User: A glutamate sits beside an asparagine on a helix of my target, a putative transcription regulator from Photobacterium. What does an antibody Fv need to bind this surface?

Target: MVDMTSRYLFDLMQRYRAKMKTAVGAKALNLNAMHIQCIRYINEVGNCTANLIVQGLDRDKSQISLVIRDMAKRGWIELLPNPEDKRSKLIKLTDEGTELLEKVIQEEAVVAQKMKEGLSHEDIETFDRIVLTMQKNLMK

Starting Fv: VH: QITLKESGPTLVKPTQTLTLTCTVSGFSRPNSYVNWIRQPPGKALEWLGVIGLIGSTHYNAAFMSRLTITKDNSKNQVVLTMNNMDPVDTATYYCARVNLLLYHYALAYWGQGTLVTVSS VL: DIQMTQSPSSLSASVGDRVTITCKASQDIYRNLAWYQQKPGKAPKLLIYDASTLLTGVPDRFSGSGYGTDFTFTISSLQPEDIATYFCQQANPYTSTFGQGTKLEIK

The two are predicted to dock like this:
Amino acid sequence: MVDMTSRYLFDLMQRYRAKMKTAVGAKALNLNAMHIQCIRYINEVGNCTANLIVQGLDRDKSQISLVIRDMAKRGWIELLPNPEDKRSKLIKLTDEGTELLEKVIQEEAVVAQKMKEGLSHEDIETFDRIVLTMQKNLMK
Amino acid sequence: QITLKESGPTLVKPTQTLTLTCTVSGFSRPNSYVNWIRQPPGKALEWLGVIGLIGSTHYNAAFMSRLTITKDNSKNQVVLTMNNMDPVDTATYYCARVNLLLYHYALAYWGQGTLVTVSS
Amino acid sequence: DIQMTQSPSSLSASVGDRVTITCKASQDIYRNLAWYQQKPGKAPKLLIYDASTLLTGVPDRFSGSGYGTDFTFTISSLQPEDIATYFCQQANPYTSTFGQGTKLEIK
């Protein structure tokens, strides 16, 4: 029997993603979850390289390479010589990439508040507990 | 590895202005929410304020009339300025930042702190 | 302004004891609560965020729980290296408040 919980989660995530794309605007054209994960990781990790991103995000190496190339083309990151290992490049956010990350953080807060409209504190507490339990069950 | 270090004067006279610098080491700029916290000797931690990725600031209301936090991205520095120092402002001053990978605002990275003494 | 009230202010316990510290917020902070350990002369160290999530590398004898206004920090079996002052914090990007601390001693 098809369980409606999976359908509701999927639909909620699709609506969230659509709302975030609109909220972040034209600079985020074709921005996806992997771009956001990479930008956050590059912001946090000193002497960042493509291999560190692959390891840190536990993602496919070829997918990360494509995302890095795209972000560099869009001017969100820059690639620099690595004096410690000439076979790799250091990756850092540009000012434009930093502005994009701040916009994403701000809009995440706005969209989160909109999702909570009409819900009580108790509703939100229960939802959070249930979702965290479901996440834990899937990490096995 | 990202590290933070506070630098500035360790002795300030009453009424003078304190300026402290938090230097972020490594390849990263101060591209995260950097907070200033102080701790008077033997007392609790007091949050002073925060500066965001592009320079927006929020301050503890008790200090906002004499407190300014700025950043210099070219030097990977966040600067605390606190006017009209008084002996009660004697404390260890820390800079600290969040880890944005974890989608929370707890302070994952701390500098070692610097003791600032305010006395004649 | 959100006030954080921590209790007890000091605590003595034996190695192997279960230790419990509480933190109460003056208004609902959901799960936006962190716990820090501070040893003398050192900066605070983050142990727990989101009320109950252990930072990587923190021993599993440490735990946290709570939601809303009432939060609990527990050391399941006290070790000598756990002697420190512990702080709770309301963790918010725009304002933050620390509890007054709990000094933990052996015996």

Reply: That glutamate is target E44, with each chain numbered sequentially rather than by an antibody scheme. Every structure and change in binding here is computed, not measured. The starting Fv, which has no reliable predicted placement on the target, is the first template, meaning the best design so far.

User: Does heavy-chain G52F sacrifice binding strength?

Reply: No, predicted strength improves, and this design becomes the template. The new CDR-H2 phenylalanine lies against target E102 in a complex that is now confidently modelled. The ring probably supplies a packing surface that glycine lacks.

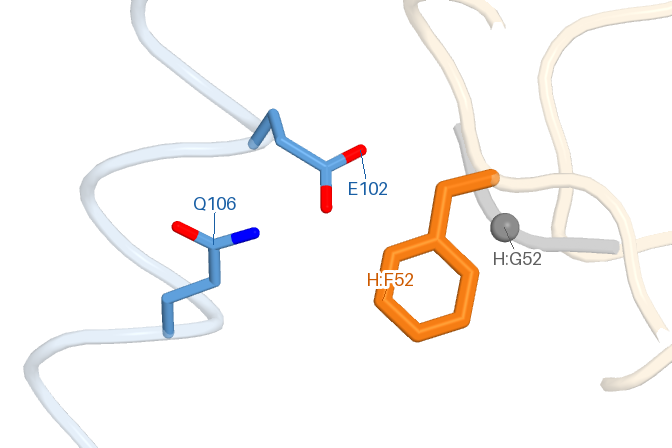
Heavy-chain G52F near target E102 and Q106, with the old residue gray, the new one orange and target residues blue. In every panel, a dashed line is a polar contact in that particular model; a bond that most other predictions lack is treated as absent in the text.

User: Does heavy-chain R97N give the target a stronger partner than the template?

Reply: No, a far weaker one is predicted. In CDR-H3, R97 forms a salt bridge with target E44, whereas the asparagine design cannot be placed reliably. A shorter, neutral side chain presumably cannot replace that charge pair.

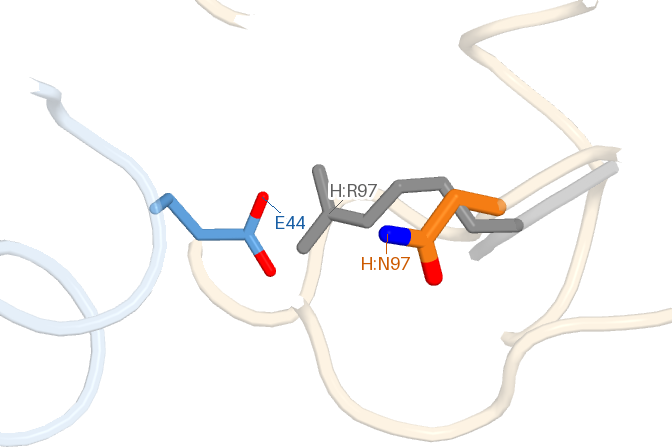
Heavy-chain R97N beside target E44.

User: Is heavy-chain Y105F tolerated without loss of affinity?

Reply: Yes, predicted affinity even improves, so the substitution joins the template. The CDR-H3 tyrosine only grazes target I105, while phenylalanine packs against it. Dropping the hydroxyl probably suits this nonpolar neighbor, although light-chain Y30 loses its packing with target K116.

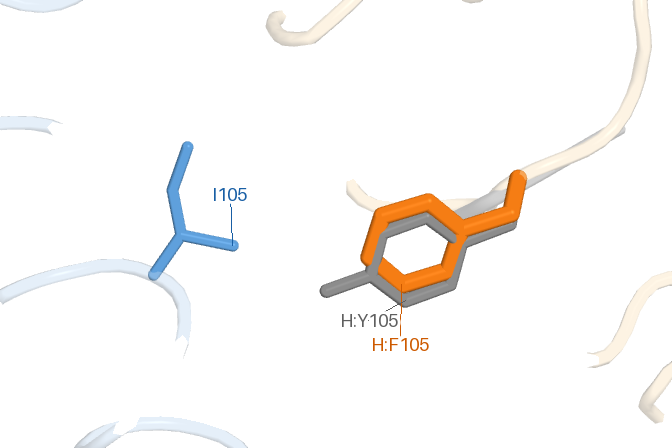
Heavy-chain Y105F beside target I105.

User: Does heavy-chain L101I weaken or strengthen the association?

Reply: It weakens the modelled association, so leucine stays. This CDR-H3 leucine rests against target R40, Y41 and E44, but isoleucine misses R40. Branching closer to the backbone seems to fit this helix face less well.

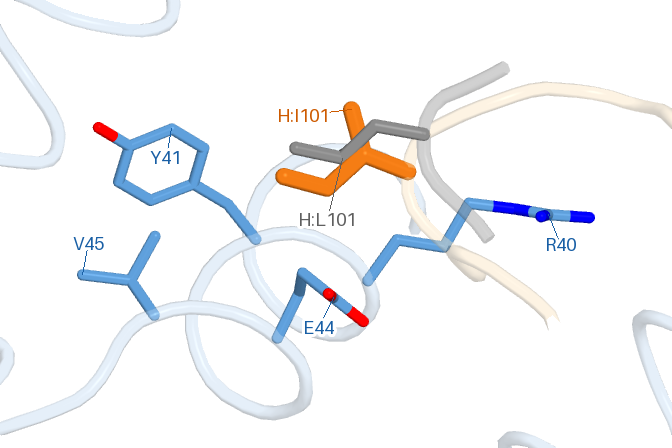
Heavy-chain L101I with target R40, Y41, E44 and V45.

User: Does heavy-chain R29L cost binding strength?

Reply: Yes, a great deal of predicted strength is lost. The CDR-H1 arginine hydrogen-bonds to target T98 and the backbone of L93 and T94, and packs against D95 with a salt bridge. Leucine finds no lasting contact, and heavy-chain F27 leaves target L80 and L90. The likely problem is giving up polar contacts with nothing in return.

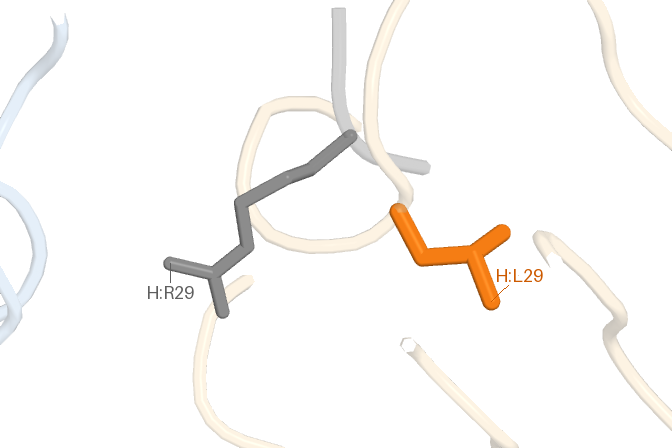
Heavy-chain R29L, with the old binder overlaid on the new pose and no target residue near enough to draw.

User: Does heavy-chain L101Y make a stronger partner?

Reply: No, the prediction is a weaker one. Tyrosine keeps leucine's contacts with target R40, Y41 and E44 and adds L57. Heavy-chain N99 gains a hydrogen bond to target E44, but heavy-chain L100 loses its backbone bond to that residue. The larger ring may disturb how the loop sits.

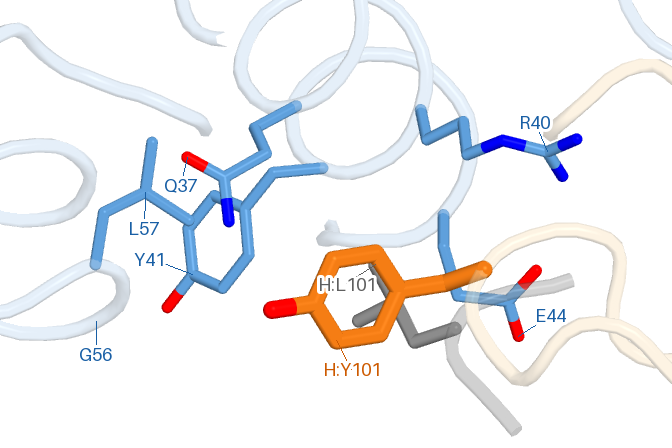
Heavy-chain L101Y among target R40, Y41, E44 and L57.

User: Is heavy-chain L100I tolerated?

Reply: Yes, with predicted affinity about unchanged, so the template stands. Both CDR-H3 residues touch target I105 and hydrogen-bond through their backbone to target R40 and E44. Isoleucine adds packing with target R40, N43 and L101, while heavy-chain F27 loses target L80 and L90. The preserved backbone bonds may matter more than the branching.

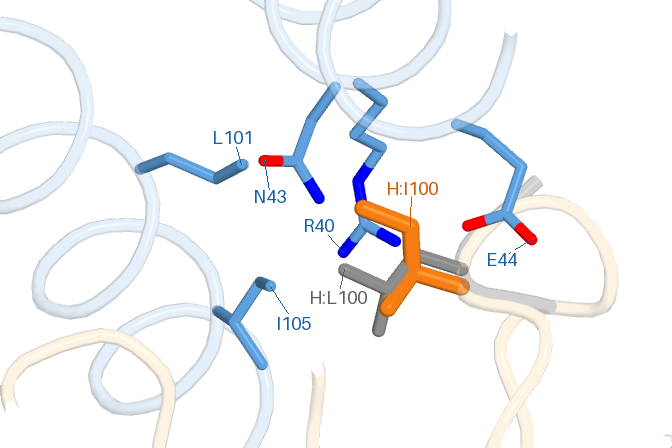
Heavy-chain L100I with target R40, N43, E44, L101 and I105.

User: Does light-chain R31N weaken or strengthen the association?

Reply: It weakens it in the prediction. The CDR-L1 arginine lies against target D128 and forms a salt bridge with it, while asparagine merely brushes target K116. Heavy-chain F27 also loses target L80, but the missing charge pair is the likelier cause.

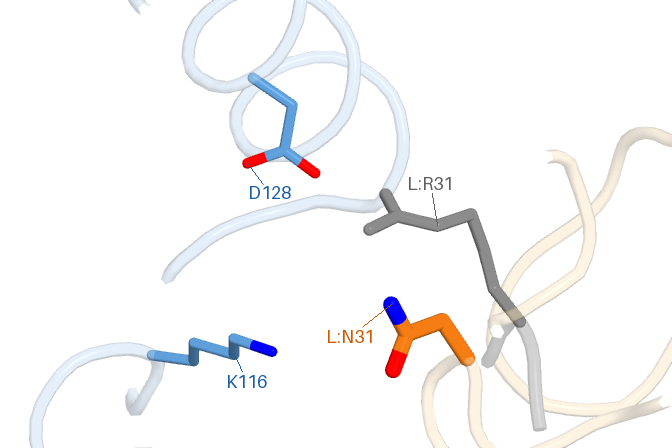
Light-chain R31N near target K116 and D128.

User: Does heavy-chain I54R sacrifice binding strength?

Reply: Yes, computed strength falls sharply. The CDR-H2 isoleucine sits against target E99 and E102, and with arginine the complex has no dependable arrangement. Despite their charge, these glutamates appear to favor compact packing here, perhaps along their carbon chains.

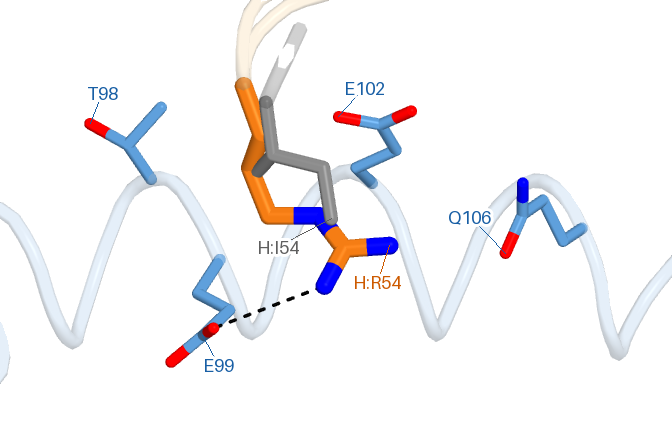
Heavy-chain I54R with target T98, E99, E102 and Q106.

User: Does heavy-chain S28L give the target a stronger partner?

Reply: No, a roughly equivalent one is predicted, and serine stays. This CDR-H1 serine hydrogen-bonds to the backbone of target N43 and V45, whereas leucine packs against target L80 and L90. Heavy-chain F27 loses target L80, heavy-chain L53 gains target T98, and light-chain Y30 regains target K116. The exchanges may simply balance.

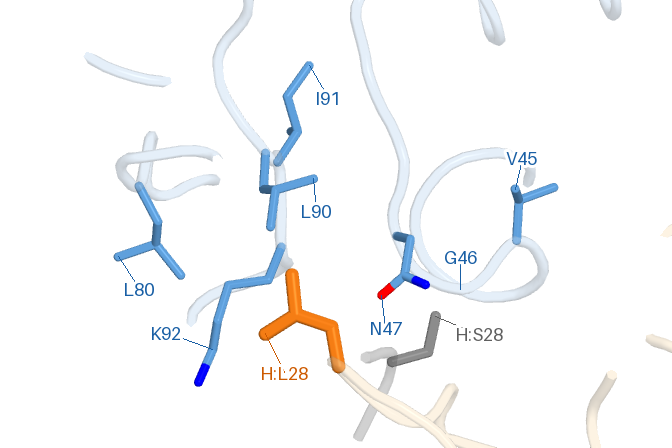
Heavy-chain S28L near target V45, G46, N47, L80 and L90.

User: Is heavy-chain N99R tolerated without loss of affinity?

Reply: No, predicted affinity is lost. The CDR-H3 asparagine rests against target E44, and arginine keeps that contact while adding a salt bridge. The contacts do not explain the decline, though heavy-chain R97 already pairs with that glutamate in the template.

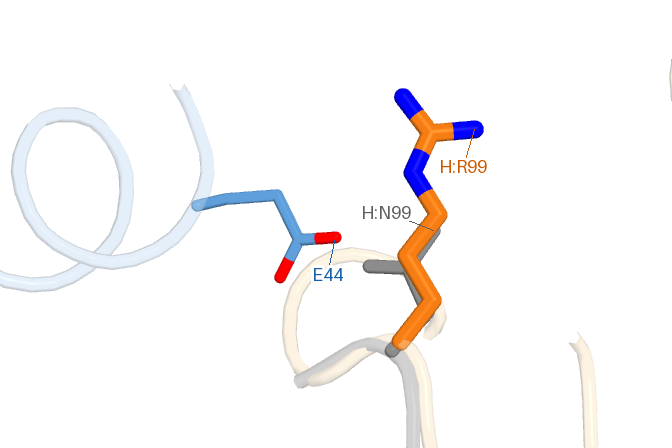
Heavy-chain N99R beside target E44.

User: Does heavy-chain R29N weaken or strengthen the association?

Reply: It greatly strengthens the modelled association, and this design becomes the template. Arginine's contacts with target L93, T94, D95 and T98 give way to a grip on target N43, through packing, a backbone-to-backbone hydrogen bond and further hydrogen bonding. Heavy-chain S32 also bonds to target N43. Heavy-chain F27 leaves target N47, L80 and L90 for E44, against which heavy-chain L100 now packs too. A short polar residue apparently settles CDR-H1 onto this helix in a way leucine cannot, making the old salt bridge dispensable.

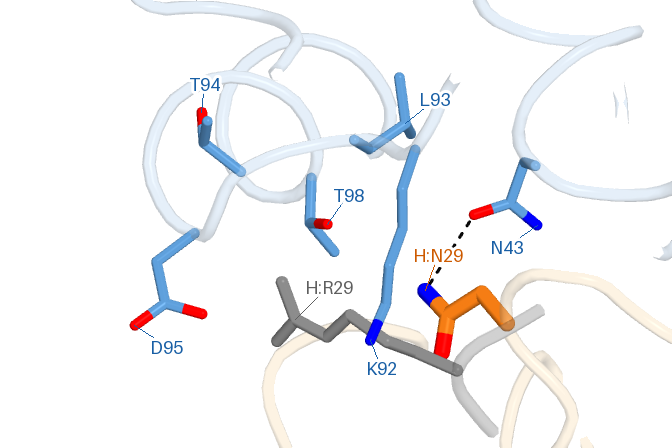
Heavy-chain R29N with target N43, L93, T94, D95 and T98.

User: Does heavy-chain H104S sacrifice binding strength?

Reply: No, predicted strength is about the same, and the template keeps histidine. Neither residue holds a consistent target contact, which probably explains the indifference at this CDR-H3 position.

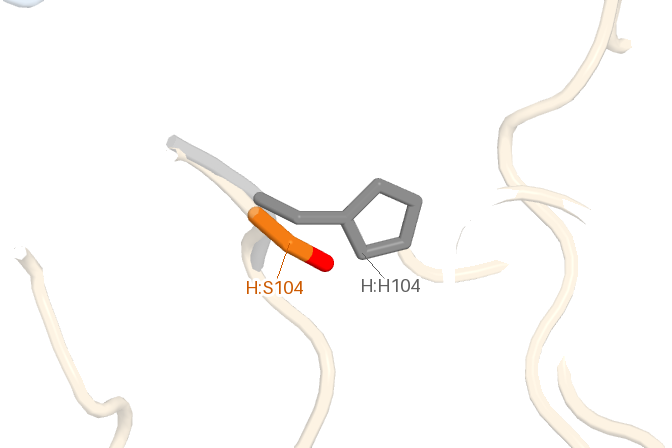
Heavy-chain H104S, with no target residue close enough to show.

User: Does light-chain P93L make a stronger partner?

Reply: No, a comparable one is expected, so proline stays. The CDR-L3 proline has no stable contact, while leucine reaches target Q106. Light-chain Y30 loses its hydrogen bond to target D128, possibly offsetting that gain.

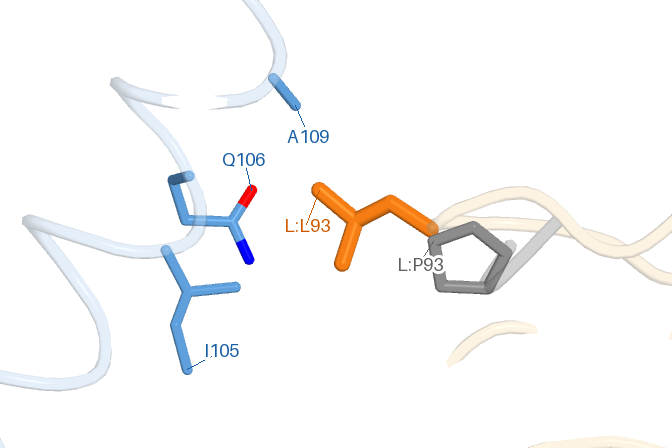
Light-chain P93L near target I105, Q106 and A109.

User: Is heavy-chain F52R tolerated?

Reply: No, predicted affinity drops steeply. Packing against target E102 becomes a salt bridge, while heavy-chain Y33 and N99 gain packing with target E102 and E44, respectively. However, heavy-chain F27 loses target E44, and heavy-chain S28 and N29 lose their bonds to the backbone of target I42 and N43. The ring may support a placement that the charge pair cannot maintain.

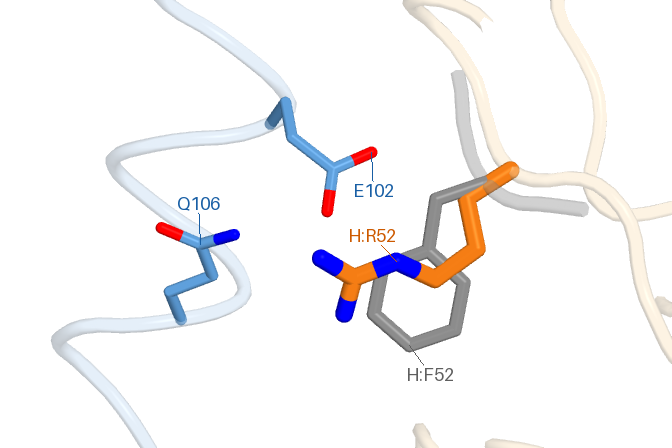
Heavy-chain F52R near target E102 and Q106.

User: Does heavy-chain L53K weaken or strengthen the association?

Reply: It severely weakens the predicted association. The CDR-H2 leucine nestles against target L101 and E102, with its backbone hydrogen-bonded to the latter. The lysine design has no trustworthy pose, plausibly because it brings a charge into a partly nonpolar spot.

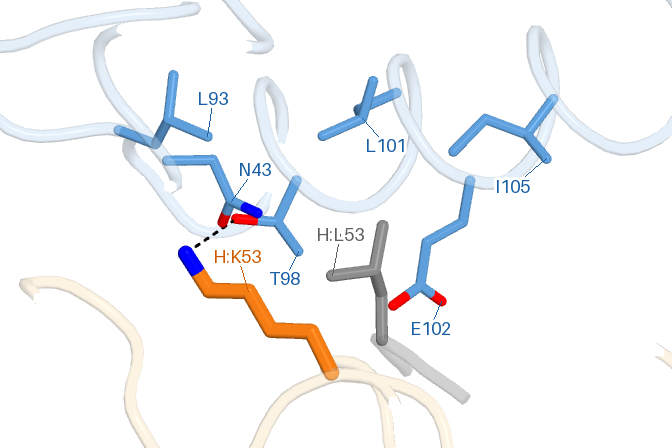
Heavy-chain L53K among target T98, L101, E102 and I105.

User: Does light-chain Y30H cost binding strength?

Reply: No, computed strength is roughly preserved, and the template is unchanged. The CDR-L1 tyrosine lies against target K116, I124 and D128 and hydrogen-bonds to D128. Histidine only skims target Q113, and light-chain D28 loses its hold on target H121. The contacts do not explain why these losses cost so little.

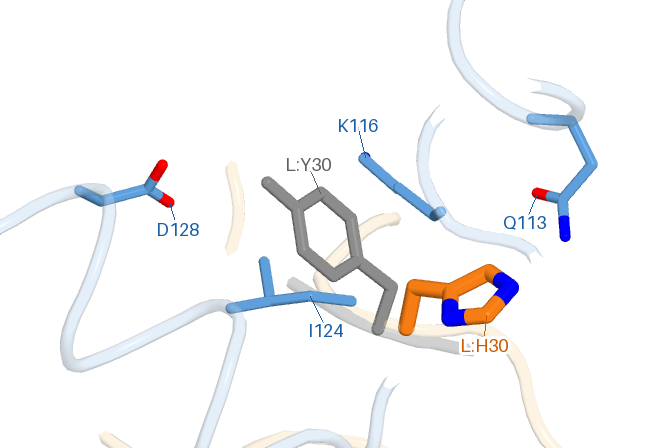
Light-chain Y30H with target Q113, K116, I124 and D128.

User: Which design is best overall?

Reply: The one carrying heavy-chain G52F, Y105F and R29N. Its interface is confidently modelled, and it is predicted to bind far better than the start.

Final Fv: VH: QITLKESGPTLVKPTQTLTLTCTVSGFSNPNSYVNWIRQPPGKALEWLGVIFLIGSTHYNAAFMSRLTITKDNSKNQVVLTMNNMDPVDTATYYCARVNLLLYHFALAYWGQGTLVTVSS VL: DIQMTQSPSSLSASVGDRVTITCKASQDIYRNLAWYQQKPGKAPKLLIYDASTLLTGVPDRFSGSGYGTDFTFTISSLQPEDIATYFCQQANPYTSTFGQGTKLEIK

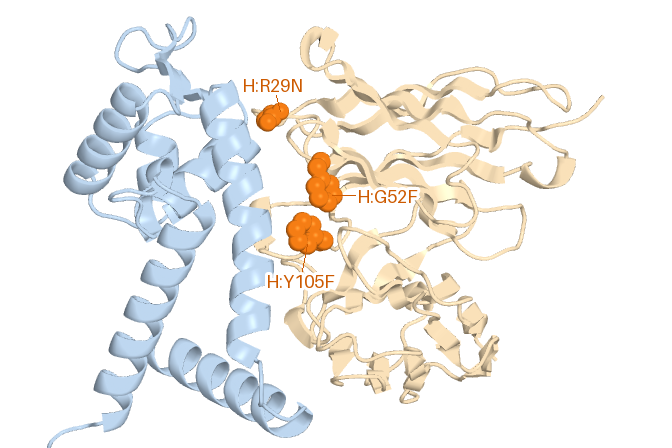
The whole final complex, with the target pale blue, the binder pale orange and the side chains that differ from the start as orange spheres.

User: What does this target want from a binder?

Reply: The predictions favor heavy-chain loops that engage two helical patches. Around target N43 and E44, they favor a short hydrogen-bonding asparagine at heavy-chain 29, a salt-bridging arginine at heavy-chain 97 and leucine at heavy-chain 101. Around target E102 and I105, they favor nonpolar packing from heavy-chain F52, L53, I54 and F105. Light-chain R31 supplies a favored charge partner for target D128. Heavy-chain 28, 100 and 104 and light-chain 30 and 93 accept the substitutions tried, without clear gain.

The predictions disfavor leucine at heavy-chain 29, isoleucine or tyrosine at heavy-chain 101, and removing the arginines paired with target E44 and D128. They also disfavor adding positive charge merely because a glutamate is near: at heavy-chain 52, 53, 54 and 99, doing so lowers predicted binding, even where a salt bridge forms.